The target was an archaeal protein of ribonuclease P, the enzyme that trims the 5′ leader from precursor tRNA. Its site was mostly helical, with hydrophobic side chains set among polar and charged ones.

Target sequence: MGKRGKRSRTPKAQRTANARQIQSSLIHLLEVTESKDSILAHSSAKQILSLSRKHRLSLPSKAKSLLCRKCEIPFVYGSNVRTRIKNGMKIVTCLSCQNIRRYVVK

Starting antibody Fv: VH: QVQLVQSGAEVKKPGSSVKVSCKASGGFFFYLLTHWVRQAPGQGLEWMGIIVPVLRFEYYNQRFKGRVTITADESTSTAYMELSSLRSEDTAVYYCAREIYDGSDGYYYMVWGQGTLVTVSS VL: DIVMTQTPLSLSVTPGQPASISCRSSQSYLYGDGDTYFHWYLQKPGQSPQLLIYEVSNRFSGVPDRFSGSGSGTDFTLKISRVEAEDVGVYYCMQHRKARLTFGQGTKLEIK

Computed backbone of the complex, before any changes:
Amino acid sequence: MGKRGKRSRTPKAQRTANARQIQSSLIHLLEVTESKDSILAHSSAKQILSLSRKHRLSLPSKAKSLLCRKCEIPFVYGSNVRTRIKNGMKIVTCLSCQNIRRYVVK
Amino acid sequence: QVQLVQSGAEVKKPGSSVKVSCKASGGFFFYLLTHWVRQAPGQGLEWMGIIVPVLRFEYYNQRFKGRVTITADESTSTAYMELSSLRSEDTAVYYCAREIYDGSDGYYYMVWGQGTLVTVSS
Amino acid sequence: DIVMTQTPLSLSVTPGQPASISCRSSQSYLYGDGDTYFHWYLQKPGQSPQLLIYEVSNRFSGVPDRFSGSGSGTDFTLKISRVEAEDVGVYYCMQHRKARLTFGQGTKLEIK
Repeated sequence: MGKRGKRSRTPKAQRTANARQIQSSLIHLLEVTESKDSILAHSSAKQILSLSRKHRLSLPSKAKSLLCRKCEIPFVYGSNVRTRIKNGMKIVTCLSCQNIRRYVVK
Repeated sequence: QVQLVQSGAEVKKPGSSVKVSCKASGGFFFYLLTHWVRQAPGQGLEWMGIIVPVLRFEYYNQRFKGRVTITADESTSTAYMELSSLRSEDTAVYYCAREIYDGSDGYYYMVWGQGTLVTVSS
Repeated sequence: DIVMTQTPLSLSVTPGQPASISCRSSQSYLYGDGDTYFHWYLQKPGQSPQLLIYEVSNRFSGVPDRFSGSGSGTDFTLKISRVEAEDVGVYYCMQHRKARLTFGQGTKLEIK
């Protein structure tokens, strides 16, 4: 064992790295999009989740705040999502599909 | 290391069209979000539009009123910007810029091409 | 449209002296709950723009610590604690909202 020689990524590892870049760009786009109910916002949310499934990428926590993981829609705060704080937990409810997610508040 | 290489300078007559290319070294960046920005001599930066290839979506600055078309070619990892009905005020350096997420620092930034001078003169 | 207004549009600074550039956005991030995608770029003569400060106050890799950014809401500031000859160029603020980029007019920094 001993030394790690020069290593190139395998083709699969390279596809995964590329997918992370694309996903991150779409998360940024979704976050900055003014109209969360737009075709662009909906397409971004759907593709973000598709990339996670296809490439076994964990979903970044920023994306979890921007979209419903069950029905794959962008959150429009004040409209299709409810947020409550209870017992040190942030409880996020999608009002379109009633999916509930709980996060520890720090 | 990512570099964006743009096509060379062009001299055009009024009323014609120009198509500027932007190719990423390494080939994988076809799916990244690509912006086009121009800069007239001695002037500031003006955003022209964006292409989001993975979503097959383009969005343009209204100031160009349909004169700009942004496309991408997956096989060559190249984005294109075409500006039609050229006028002398379209003389500018045209830049492409692609969005990069640096996962090691957790921050978002852009890489810029070297710029393409387009001169429109009679 | 969002308008970014830089002041001043031109600076002439003696080497070693501080410089300050302001950028005001026509729209506030007060209702935003994400990151503030407000950035500063330097365009040196004959070059494409290069990133200095991202997300208001974070220096990009390789940028000297004499550069600092601050601000919130509609008002943002870039400061250079001691101007050096290599700092010559045009400074742009940039705001990334929607799929669009919005730039300030630019501030040309020159050495006296």

No binding measurements were involved, and every structure and outcome here was predicted. Residues were numbered sequentially along each chain, and each trial modified the best design so far, called the template.

## Trial 1

Heavy-chain F28S replaced a ring lying against target N18 and Q21, and heavy-chain V52L enlarged a residue touching target L29. The pair was predicted to impair binding severely. No reliable complex emerged, so neither substitution could be singled out.

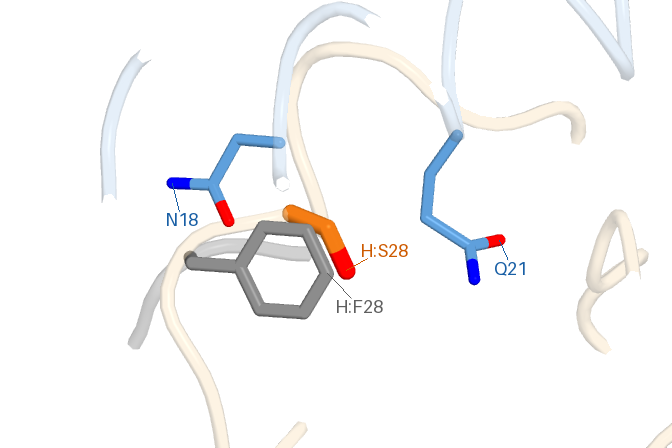
Heavy-chain F28S, overlaid on the earlier pose, with the old side chain gray, the new one orange and target N18 and Q21 blue. In every panel, a dashed line is a polar contact in that particular model; the text goes by what most predictions agree on, which may be fewer bonds.

## Trial 2

Heavy-chain F28T came with light-chain G34R, at a glycine grazing target E31, and light-chain K98H, at a lysine salt-bridged to target E34. Predicted binding diminished. The threonine hydrogen-bonded to target N18, but the histidine lost the salt bridge and the arginine approached target K36, suggesting poorer charge matching.

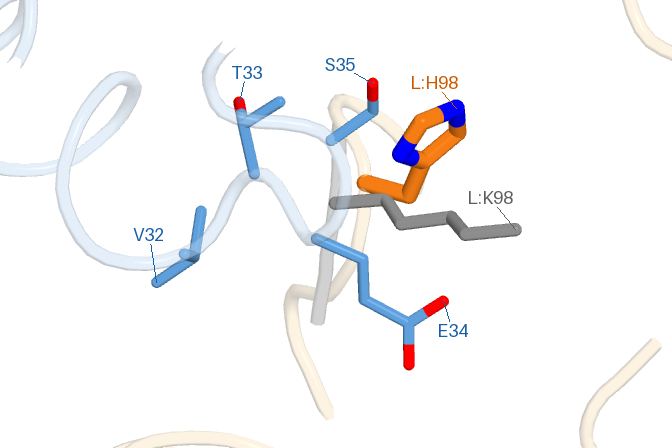
Light-chain K98H beside target V32, T33 and E34.

## Trial 3

Heavy-chain F28S returned with light-chain D33W and Y37I. The aspartate had no steady partner, whereas the tyrosine covered target H28, E31 and V32 and hydrogen-bonded to E31 and K62. These substitutions were predicted to impair binding. Although the tryptophan reached target S65 and L66, isoleucine lost the tyrosine's hydrogen bonds, a plausible cost.

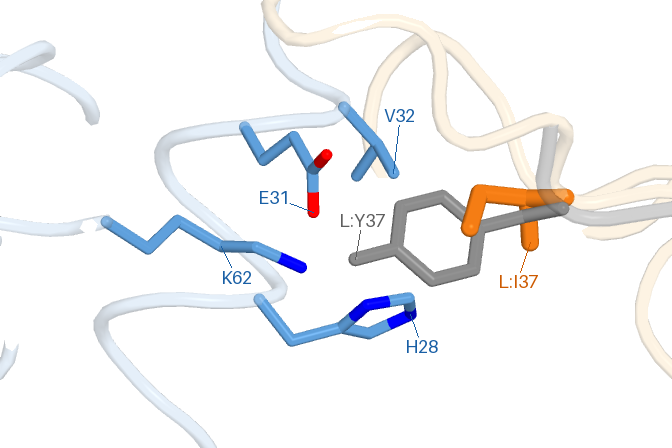
Light-chain Y37I with target H28, E31, V32 and K62.

## Trial 4

Heavy-chain V52Y altered the contact with target L29, heavy-chain Y101N a residue engaging target Q21 and S24, and light-chain R97N one skimming target V32. Binding was predicted to diminish sharply, and the antibody could not be placed reliably. As in trial 1, a larger heavy-chain residue 52 may have crowded the interface.

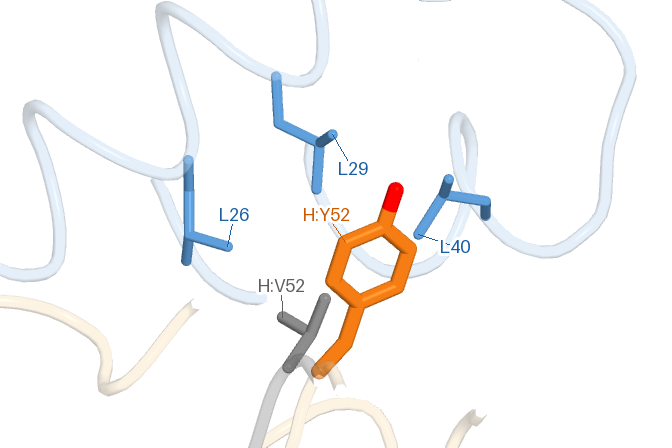
Heavy-chain V52Y, overlaid on the earlier pose, near target L26, L29 and L40.

## Trial 5

Heavy-chain Y101F removed a hydroxyl near target S24, while heavy-chain Y108R replaced a ring against target S25 and H28. Predicted binding was essentially unchanged. Phenylalanine kept the tyrosine's contacts, suggesting a dispensable hydroxyl, and arginine both touched and hydrogen-bonded to target H28. The template stayed.

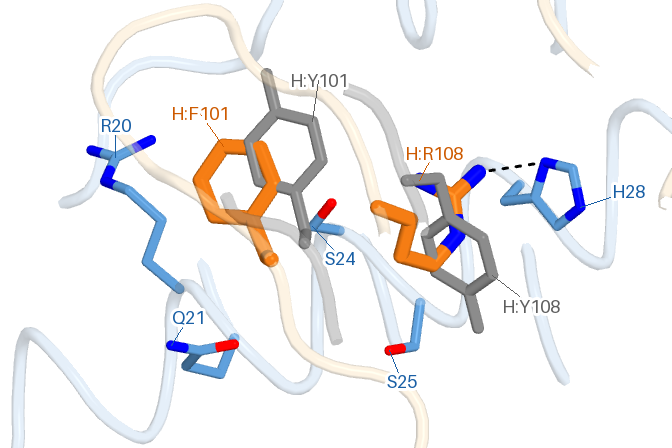
Heavy-chain Y108R and Y101F along target Q21, S24, S25 and H28.

## Trial 6

Heavy-chain L55S shortened a leucine nestled among target L26, S43, S44 and Q47, and light-chain K98A removed the partner of target E34. Together they were predicted to impair binding greatly. No dependable structure resulted, though serine would probably leave the leucine's niche underfilled.

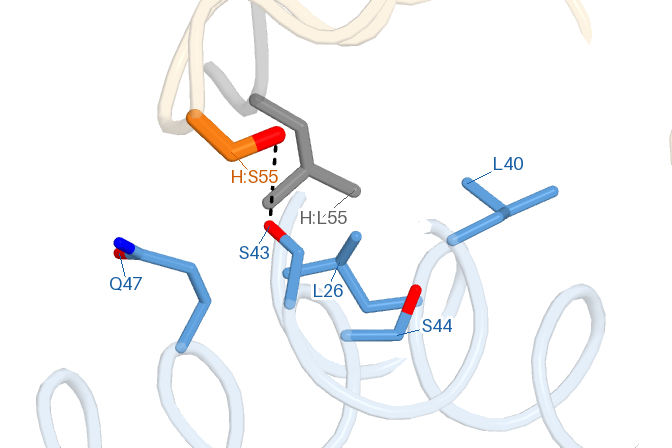
Heavy-chain L55S among target L26, S43, S44 and Q47.

## Trial 7

Heavy-chain L55Y changed the same leucine, alongside heavy-chain F57S and Y108T, which removed rings from target L40 and from target S25 and H28, respectively. Predicted binding diminished steeply. The binding geometry was uncertain, so disrupted packing remained only a likely explanation.

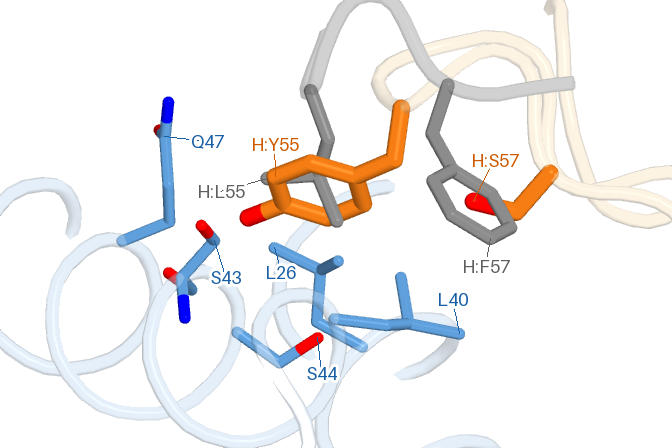
Heavy-chain L55Y and F57S facing target L26, L40 and Q47.

## Trial 8

Heavy-chain F57R replaced the ring on target L40. With it came heavy-chain I100L and light-chain A99V, where the old residues only brushed target Q21 and target L29 and L40, respectively. The combination was predicted to boost binding greatly and became the template.

Valine settled against target L29, V32 and T33, with a backbone hydrogen bond to V32. Arginine still touched target L40, the leucine stayed peripheral, and heavy-chain E99 engaged target H28. Filling a hydrophobic gap with valine plausibly helped, although its contribution was not isolated.

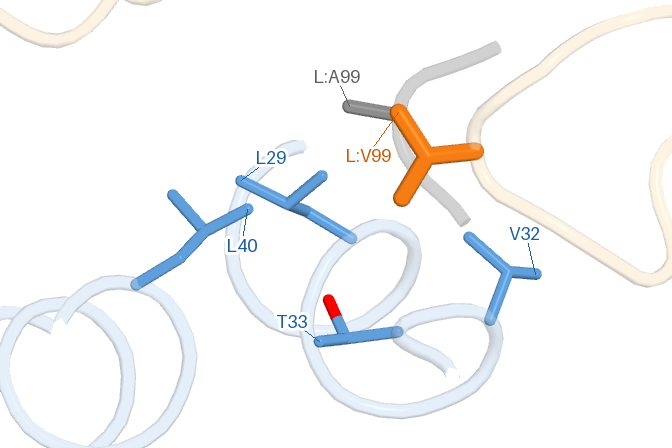
Light-chain A99V with target L29, V32, T33 and L40.

## Trial 9

Heavy-chain V54L lengthened a residue touching target I22, L26 and Q47, and heavy-chain Y108L replaced a ring now on target S24 and H28. This pair was predicted to improve binding and was carried forward.

Heavy-chain L54 retained only target Q47, while heavy-chain L108 spanned target S24, S25 and H28. Heavy-chain E99 moved its hydrogen bond from target H28 to S25. A closer fit along this helix may have explained the gain, but either substitution could have contributed.

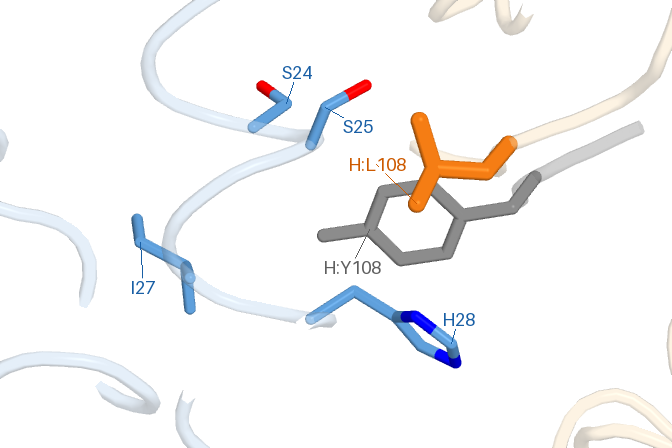
Heavy-chain Y108L against target S24, S25 and H28.

## Trial 10

Light-chain H96S removed a ring resting on target H28, and light-chain K98H again changed the partner of target E34. The prediction was for greatly impaired binding. Serine scarcely reached the target, and histidine offered a hydrogen bond in place of the salt bridge. Lost packing and weaker charge attraction may both have mattered.

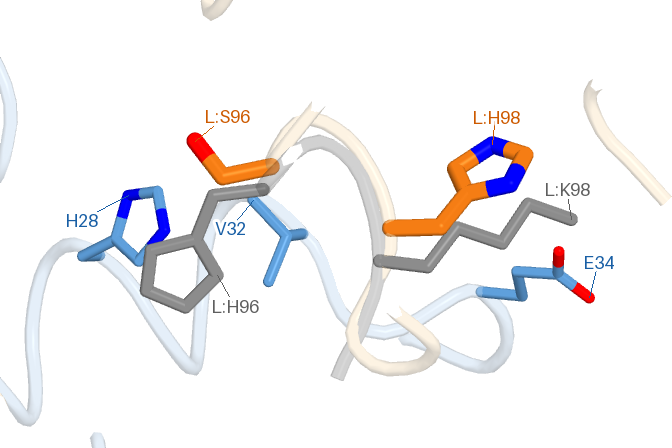
Light-chain H96S and K98H near target H28, V32 and E34.

## Trial 11

Heavy-chain L32N changed a residue grazing target Q21 and I22, light-chain F38L one without steady contact, and light-chain V99L the valine on target L29. Predicted binding barely moved, and the template was kept. Light-chain L99 sat loosely, perhaps offset by new packing of heavy-chain F29, N32 and L54 on target I22.

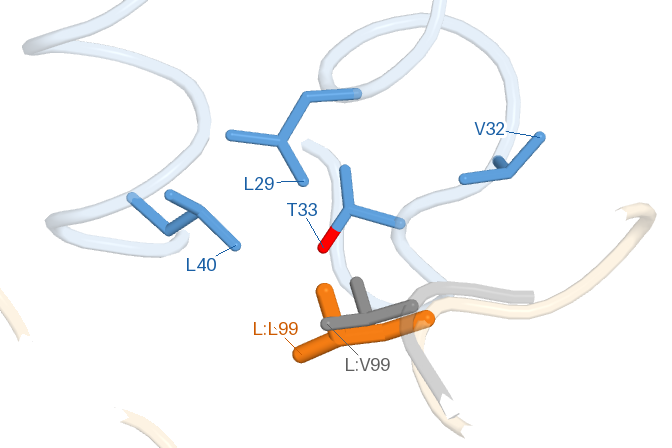
Light-chain V99L beside target L29, V32 and L40.

## Trial 12

Heavy-chain L108A truncated the leucine across target S24, S25 and H28. Heavy-chain L32R and light-chain R97S changed marginal contacts near target I22 and V32, respectively. The set was predicted to diminish binding strongly. Alanine lost steady contact and the antibody shifted, suggesting that this position needed a longer side chain.

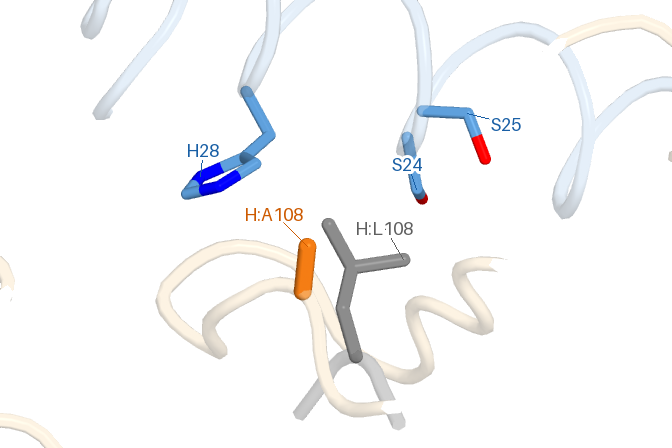
Heavy-chain L108A opposite target S24, S25 and H28.

## Trial 13

Heavy-chain L33R replaced a leucine on target S25, and light-chain Y37W the tyrosine hydrogen-bonded to target E31. Binding was predicted to be badly impaired. Arginine hydrogen-bonded to target S25 and H28, but heavy-chain E99 and L108 lost their hold on that serine. Tryptophan gave up the hydrogen bond and the contact with target V32. The new bonds apparently could not repay these losses.

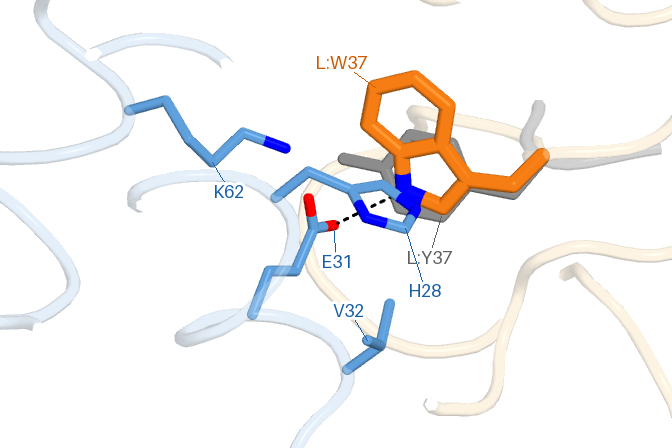
Light-chain Y37W alongside target H28, E31 and V32.

## Trial 14

Heavy-chain Y31G and L54W changed residues on target I22 and Q47, respectively, while light-chain Y37T removed the ring over target H28, E31 and V32. They were predicted to diminish binding drastically. Without a trustworthy complex, the loss of the rings could not be separated from possible crowding by tryptophan.

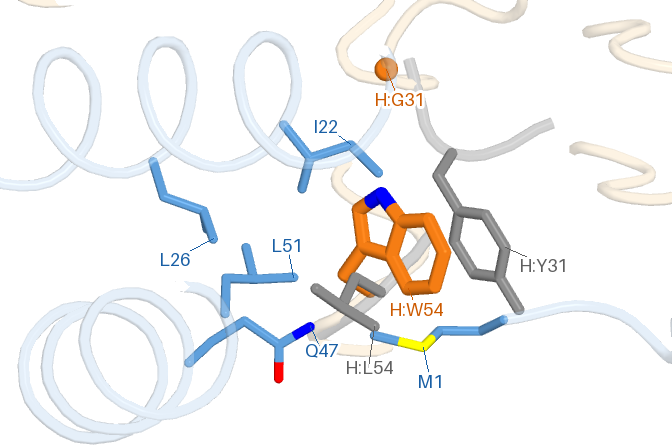
Heavy-chain L54W and Y31G near target I22, L26 and Q47.

## Trial 15

Heavy-chain L33S shortened the residue on target S25, heavy-chain L55W enlarged the one among target L26, S43, S44 and Q47, and light-chain K98Q neutralized the partner of target E34. Predicted binding held about level, leaving the template in place. The antibody shifted, with tryptophan meeting target L29, T33 and L40 and hydrogen-bonding to S44. This possibly compensated for the lost salt bridge and the disengaged serine.

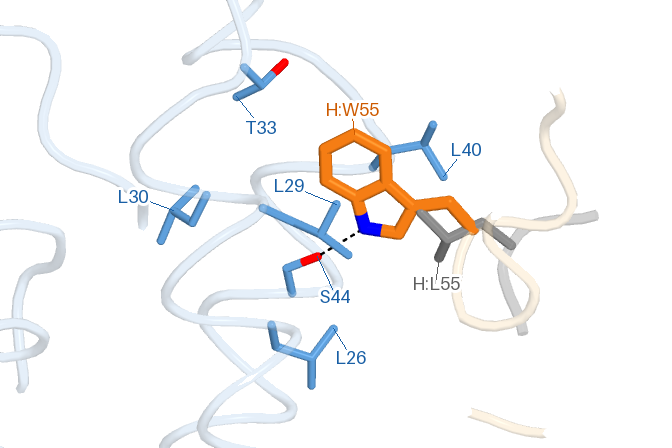
Heavy-chain L55W, with the old binder overlaid on the new pose, amid target L29, T33, L40 and S44.

## Trial 16

Heavy-chain L55W recurred with heavy-chain R57M, at an arginine now touching target I39. This pairing was predicted to impair binding severely. Tryptophan stayed near the leucine's niche, both new residues touched target L40, and heavy-chain E99 lost its bond to target S25. The contacts did not clearly explain so large a drop.

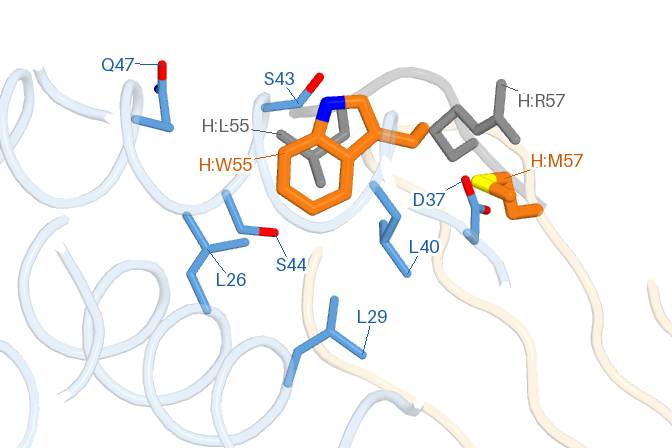
Heavy-chain L55W and R57M around target L26, L40, S43 and S44.

## The final design

The best design came from trial 9 and carried heavy-chain V54L, F57R, I100L and Y108L with light-chain A99V. Together these were predicted to improve binding greatly over the start.

Final sequence: VH: QVQLVQSGAEVKKPGSSVKVSCKASGGFFFYLLTHWVRQAPGQGLEWMGIIVPLLRREYYNQRFKGRVTITADESTSTAYMELSSLRSEDTAVYYCARELYDGSDGYLYMVWGQGTLVTVSS VL: DIVMTQTPLSLSVTPGQPASISCRSSQSYLYGDGDTYFHWYLQKPGQSPQLLIYEVSNRFSGVPDRFSGSGSGTDFTLKISRVEAEDVGVYYCMQHRKVRLTFGQGTKLEIK

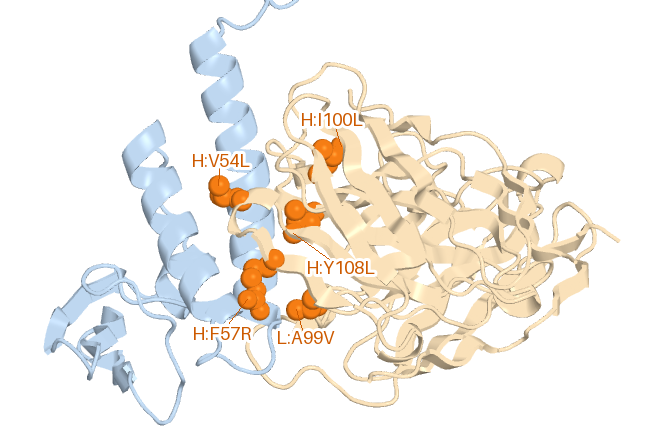
The final complex, with the target pale blue, the binder pale orange and side chains differing from the start as orange spheres.

The predictions favored moderately sized aliphatic side chains against the target's helices: valines at heavy-chain 52 and light-chain 99 on target L29, leucines at heavy-chain 54 and 55 around target Q47, and leucine at heavy-chain 108 across target S24, S25 and H28. Around these, they favored light-chain Y37 for packing and hydrogen bonding at target E31, light-chain H96 on target H28, an aromatic ring at heavy-chain 101 and arginine at heavy-chain 57. Light-chain K98 complemented target E34, although one shifted complex managed without it.

Designs fared worse in the predictions when they enlarged heavy-chain 52, put small residues at heavy-chain 28, 55 or 108, or replaced light-chain Y37 or H96. Because substitutions always came in groups, these preferences remained inferences, pointing toward filling small hydrophobic gaps while preserving the surrounding polar contacts.